# Side-chain replacements in a nanobody against a Haloferax cupin

The target is a cupin from Haloferax.

Target sequence: MSDSRPEPVVKRGGDIDYEAVGAAEGMSKGVLVSDADGAPNFAIRRFVLDAGASVPKHTNEVEHEQHVLSGRYVVGIEDEEYEVEAGDSIFIPAGTVHWYRNESSEEGSFLCAVPNGDDTIQVVDDE

Starting nanobody, numbered sequentially along the chain: QVQLQESGGGLVQAGGSLRLSCTASGRTSVIYSMGWFRQAPGKDREFVAAIVLSDGRSDNAGSVKGRFTISRDNAKNTVYLQMNSLKPEDTAVYYCAADNDSLLREWVWYNYWGQGTQVTVSS

All structures and binding effects described here are computed predictions, not measurements.

## Round 1: D59→V + N100→F

The model suggests that D59→V + N100→F leaves affinity for the target far lower than before. In the starting design, CDR2 residue D59 rests against target G117, close to the like charge of target D119, while CDR3 residue N100 lies against target E19. Valine removes a possible repulsion, but phenylalanine may be too bulky and nonpolar beside a glutamate. The variant cannot be placed reliably on the target, so neither effect can be checked. The starting design remains the current lead.

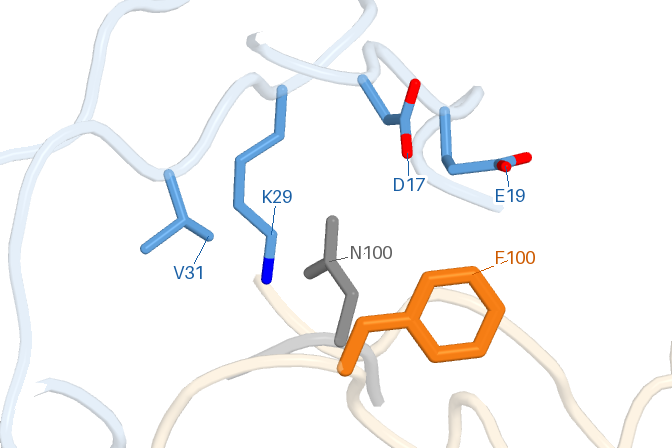
N100→F near target D17, E19, K29 and V31, with the old side chain gray, the new one orange and target residues blue. Each close-up shows one of several predicted models, with close polar atoms joined by dashes; some don't hold up in repeat predictions, and the text doesn't count them.

## Round 2: S29→D + V108→I

Consider S29→D + V108→I. Relative to the current lead, the predicted affinity is raised. Binder position 29, in CDR1, makes no lasting target contact as either residue. In CDR3, V108 touches only target H58, whereas isoleucine, one carbon larger, also reaches V55 and P56. Meanwhile, binder N100 and E106 gain hydrogen bonds to the backbone of target K29 and V62, respectively, and E106 leaves target H64. Fuller coverage of a largely nonpolar patch is a plausible explanation, although the replacements are not tested separately. Both are carried forward.

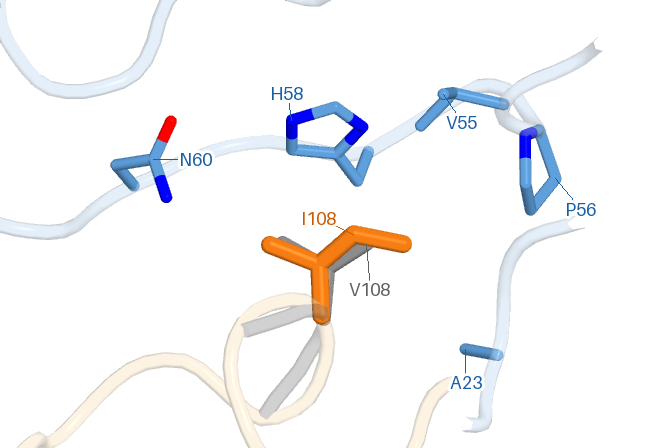
V108→I near target A23, V55, P56, H58 and N60.

## Round 3: R57→N + S58→A

In the presence of R57→N + S58→A, predicted binding appears diminished. In CDR2, R57 forms a salt bridge with D35 on a target helix, and S58 only grazes target I121 and Q122. Neither new residue holds a contact. Asparagine is shorter than arginine and uncharged, so the missing salt bridge is the likelier cause. The current lead is retained.

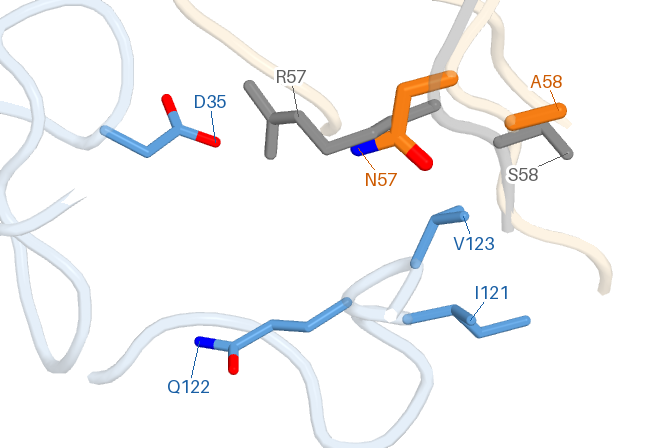
R57→N + S58→A near target D35, I121, Q122 and V123.

## Round 4: Y32→H + W107→D

Y32→H + W107→D is a predicted loss for binding. In the current lead, Y32 of CDR1 sits against target A36, and W107 of CDR3 covers target A23 and H58. Histidine offers a smaller ring, and aspartate exchanges a broad aromatic face for a charge that is costly to bury. Either could loosen the fit, but the variant's position is too uncertain to show which. Neither is kept.

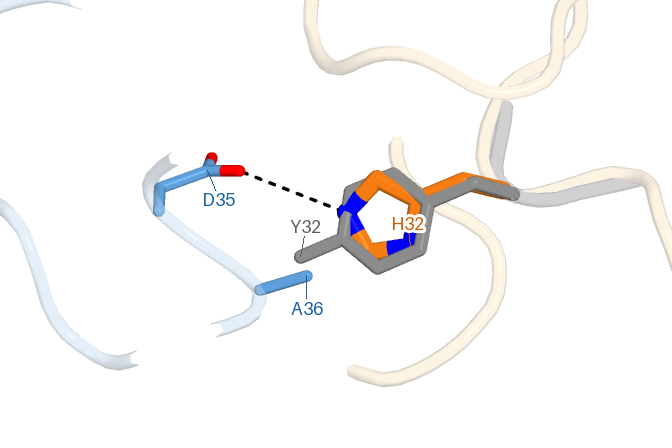
Y32→H near target D35 and A36.

## Round 5: R105→L + E106→F

Put simply, R105→L + E106→F is expected to make this binder stick to the target much less tightly. Both CDR3 residues address one target loop: R105 forms a salt bridge with E61, while E106 lies against N60 and hydrogen-bonds to the backbone of E61 and V62. Leucine and phenylalanine side chains can supply none of these polar bonds, which may explain why no dependable binding arrangement emerges. The current lead stands.

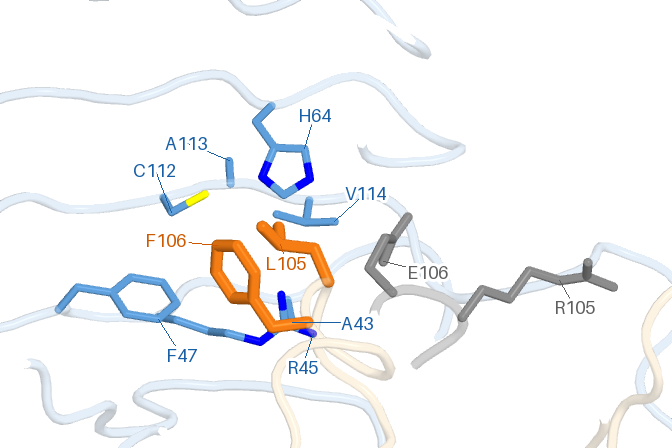
R105→L + E106→F, with the variant overlaid on the earlier design's pose, near target R45, F47, H64 and V114.

## Round 6: V30→G + I108→V

The CDR1 and CDR3 pair V30→G + I108→V in the binder greatly weakens predicted binding. V30 rests against target E19, and I108 spans target V55, P56 and H58. Glycine removes a side chain and makes the backbone more flexible, while valine undoes the enlargement of round 2. The resulting complex is poorly defined. Because the starting design does adopt a defined pose with V108, the glycine probably contributes. Both replacements are discarded.

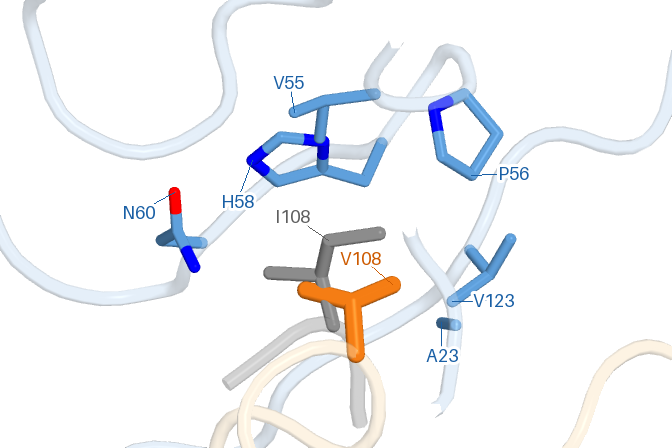
I108→V near target A23, V55, P56 and H58.

## Round 7: E106→D

The model suggests that E106→D leaves affinity about where it was. Aspartate keeps the charge of this CDR3 residue but is one methylene shorter. It preserves the contact with target N60 and the hydrogen bond to the E61 backbone, and trades the bond to the V62 backbone for one to N60. The exchange seems roughly even, and the current lead keeps E106.

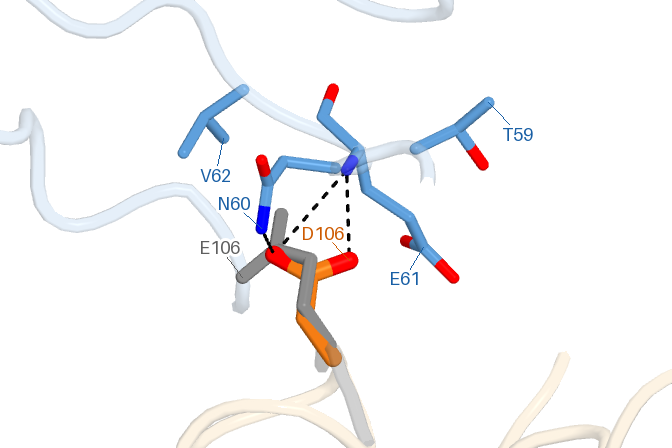
E106→D near target T59, N60, E61 and V62.

## Round 8: Y32→H + W109→D

Consider Y32→H + W109→D. Against the current lead, computed affinity is sharply lowered. Binder Y32 again gives up the ring that meets target A36. In CDR3, W109 lays its indole against target F47 and H64, while its backbone hydrogen-bonds to target K29. Aspartate could in principle keep the backbone bond but cannot fill the space beside those rings. No reliable pose is found, and the larger drop than in round 4 hints that W109 matters more than W107. The variant is set aside.

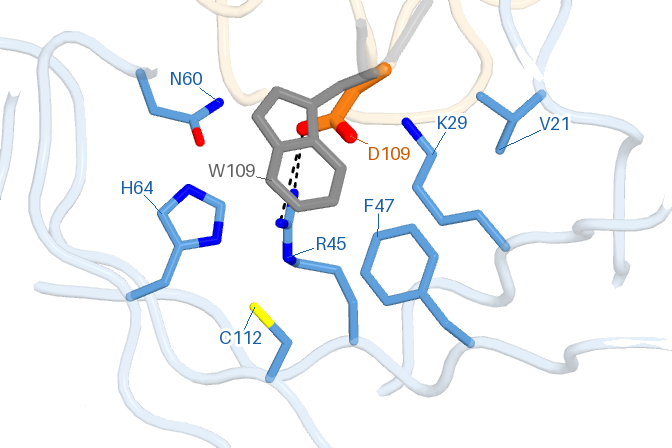
W109→D near target V21, K29, R45, F47 and H64.

## Round 9: D101→I + R105→Y

With D101→I + R105→Y present, modelled binding appears greatly diminished. CDR3 residue D101 touches target V31 and forms a salt bridge with target R45, though it also lies near the like-charged D35. Binder R105 pairs with target E61. The replacements remove both charges, and the binder no longer settles convincingly on the target. Any relief of repulsion from D35 is presumably outweighed by the missing salt bridges or the altered shapes. The current lead is unchanged.

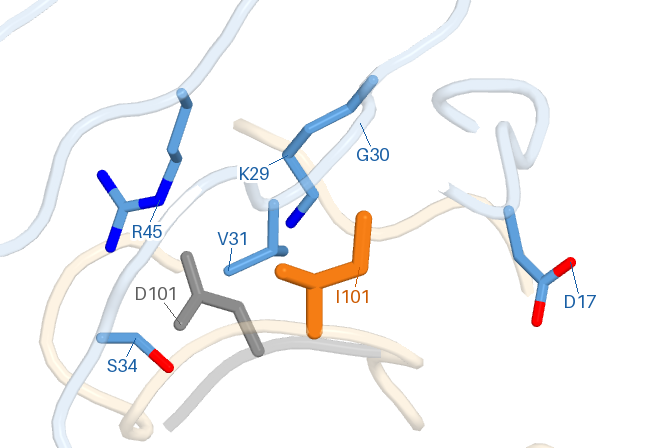
D101→I, with the variant overlaid on the earlier design's pose, near target K29, V31 and R45.

## Round 10: R57→P

R57→P is a loss for binding in the prediction. The CDR2 salt bridge to target D35 disappears, and proline makes no stable contact in its place. Binder D101 also ceases to lie near D35, but that does not compensate. Proline may constrain the loop, yet the similar result with asparagine in round 3 points to the missing arginine as the common cause. R57 stays.

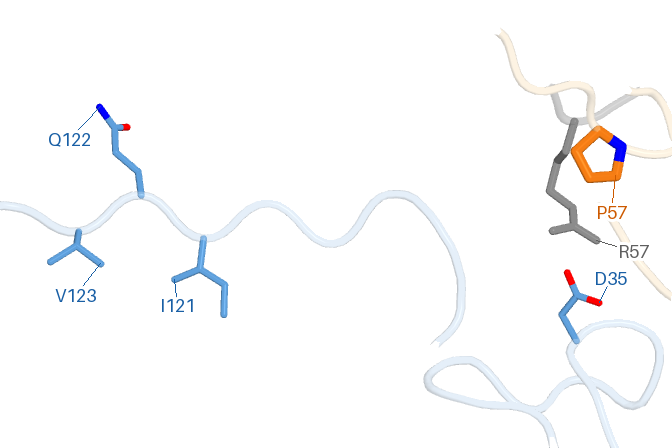
R57→P near target D35, I121, Q122 and V123.

## Round 11: W109→L + N111→Q

In plain terms, W109→L + N111→Q is predicted to make the binder hold the target far less tightly. Leucine is hydrophobic but lacks the broad ring that W109 presents to target F47 and H64. Binder N111 touches target E19, hydrogen-bonds to the A20 backbone and pairs its own backbone with that of G22. The longer glutamine may misalign this arrangement. Both CDR3 replacements are chemically moderate, yet together they leave the pose unresolved, and neither is adopted.

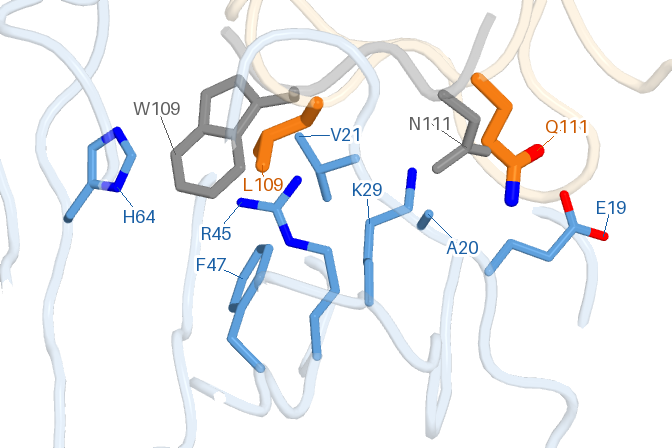
W109→L + N111→Q near target E19, A20, K29, F47 and H64.

## Round 12: I108→S + W109→E

The adjacent CDR3 replacements I108→S + W109→E in the binder severely weaken computed binding. The original residues together cover target V55, P56, H58, F47 and H64. Serine is small and polar and glutamate is charged, so much of that nonpolar contact is probably forfeited, although no trustworthy structure is available to confirm it. The current lead keeps both original residues.

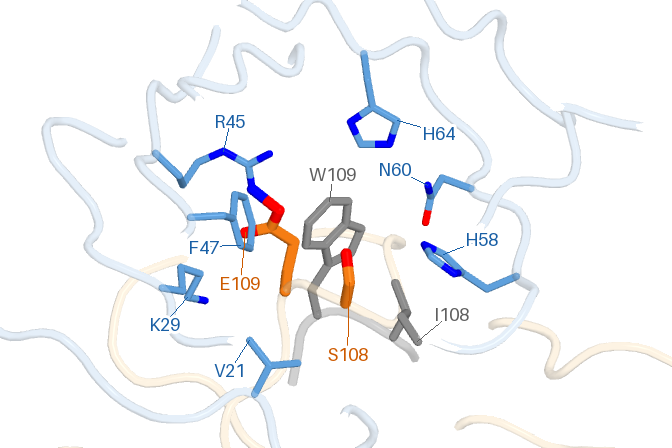
I108→S + W109→E near target R45, F47, H58 and H64.

## Round 13: N100→S + Y112→K

The model suggests that N100→S + Y112→K leaves affinity lower than before. In CDR3, N100 touches target E19 and hydrogen-bonds to the target K29 backbone, while Y112 hydrogen-bonds to E19. Serine may be too short for the first role. Lysine might seem a natural partner for a glutamate, but the variant's placement is doubtful and gives no evidence of such a pairing. Neither replacement is retained.

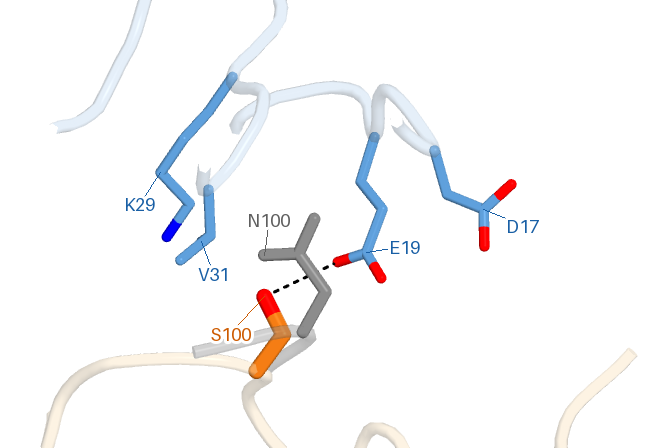
N100→S near target D17, E19, K29 and V31.

## Round 14: D99→N

Consider D99→N. Compared with the current lead, predicted affinity is raised substantially. At this CDR3 position, a salt bridge to target K29 becomes a hydrogen bond. Binder D101 now forms its own salt bridge with K29 and no longer sits near target D35, while binder L103 gains contact with target V114.

The lysine therefore keeps a charged partner. One interpretation is that neutralizing position 99 eases crowding of negative charge and lets the loop seat better. This single replacement shows that a salt bridge is not always preferable to a neutral bond, and it joins the current lead.

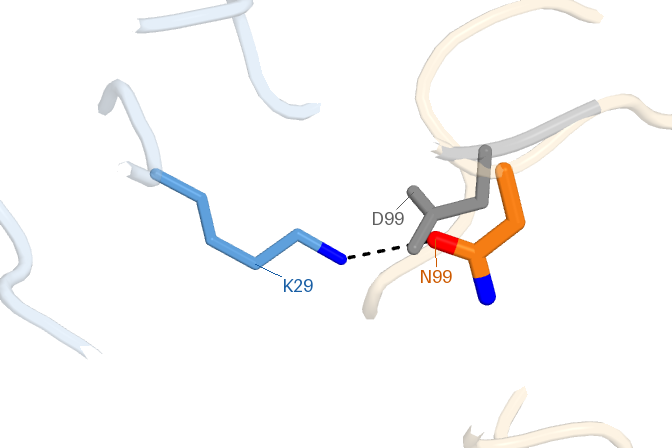
D99→N near target K29.

## Round 15: L103→Q + E106→D

In the presence of L103→Q + E106→D, predicted binding appears enhanced. In CDR3, L103 touches target R45 and V114, whereas glutamine keeps only V114. D106 preserves the hydrogen bonds to target N60 and the E61 backbone, and now lies against E61 despite their like charges. Elsewhere, binder D59 moves clear of target D119, binder R105 loses its salt bridge to E61, and binder W109 leaves target H64.

These mixed changes do not readily explain the gain. The neutral result for E106→D in round 7 points tentatively toward the glutamine, but that test precedes D99→N. Both replacements are carried forward.

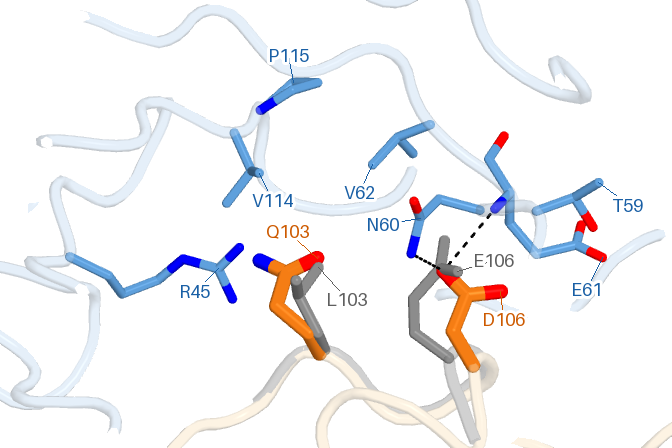
L103→Q + E106→D near target R45, N60, E61 and V114.

## Round 16: R105→L + Y112→W

R105→L + Y112→W is essentially binding-neutral in the model. In the current lead, R105 touches target E61 without a salt bridge, and leucine maintains that contact. At the end of CDR3, tryptophan stays against target E19 but lacks the hydrogen bond made by Y112. Tolerance of leucine here suggests that E106→F drives the loss in round 5, although R105 still has its salt bridge at that stage. The current lead is retained.

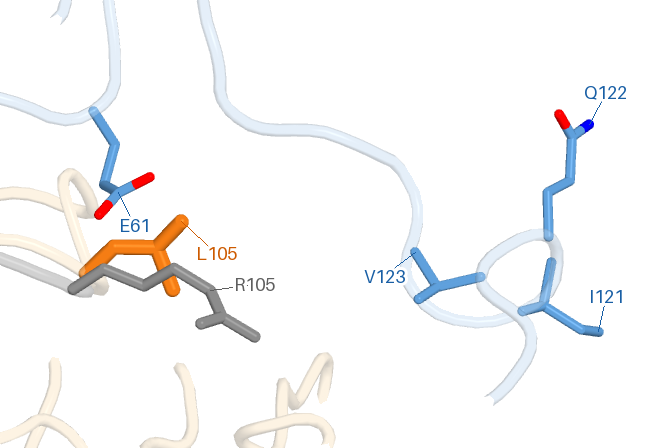
R105→L near target E61, I121, Q122 and V123.

## The final design

The best design is that of round 15, carrying S29→D + D99→N + L103→Q + E106→D + V108→I. It is predicted to bind far better than the starting nanobody, with a confidently modelled interface.

Final sequence: QVQLQESGGGLVQAGGSLRLSCTASGRTDVIYSMGWFRQAPGKDREFVAAIVLSDGRSDNAGSVKGRFTISRDNAKNTVYLQMNSLKPEDTAVYYCAANNDSQLRDWIWYNYWGQGTQVTVSS

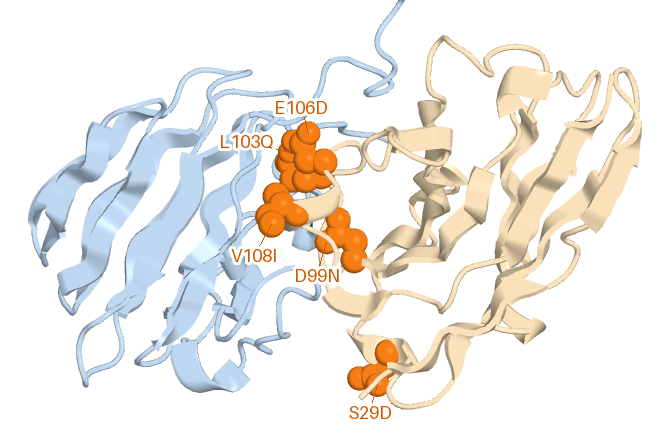
The whole final complex, with the target pale blue, the binder pale orange and side chains that differ from the start as orange spheres.

## What the target favors

The predictions favor an interface carried mainly by CDR3, with large nonpolar side chains at its center. Binder W107 and I108 cover the target patch formed by A23, V55, P56 and H58, while W109 lies against target R45, F47 and N60. Smaller or charged residues at these positions fare poorly, though each is tested alongside another replacement.

Around this center, the predictions favor carefully placed polar groups. The clearest preference is for neutral asparagine at binder position 99, with D101 pairing with target K29 and R45. Target D35 is best served by keeping binder R57, and also receives hydrogen bonds from binder Y32 and S102. Binder position 106 suits either acid for hydrogen bonding to the target loop at N60 and E61, and the best design combines aspartate there with Q103 against target V114. Binder V30, N100, N111 and Y112 gather around target E19, with positions 105 and 112 showing some latitude in the final background.

The predictions argue against removing R57, restoring the charge at binder position 99, shrinking the nonpolar center, or placing hydrophobic side chains at the polar binder positions 100, 101 and 106, though the last two cautions rest on paired replacements.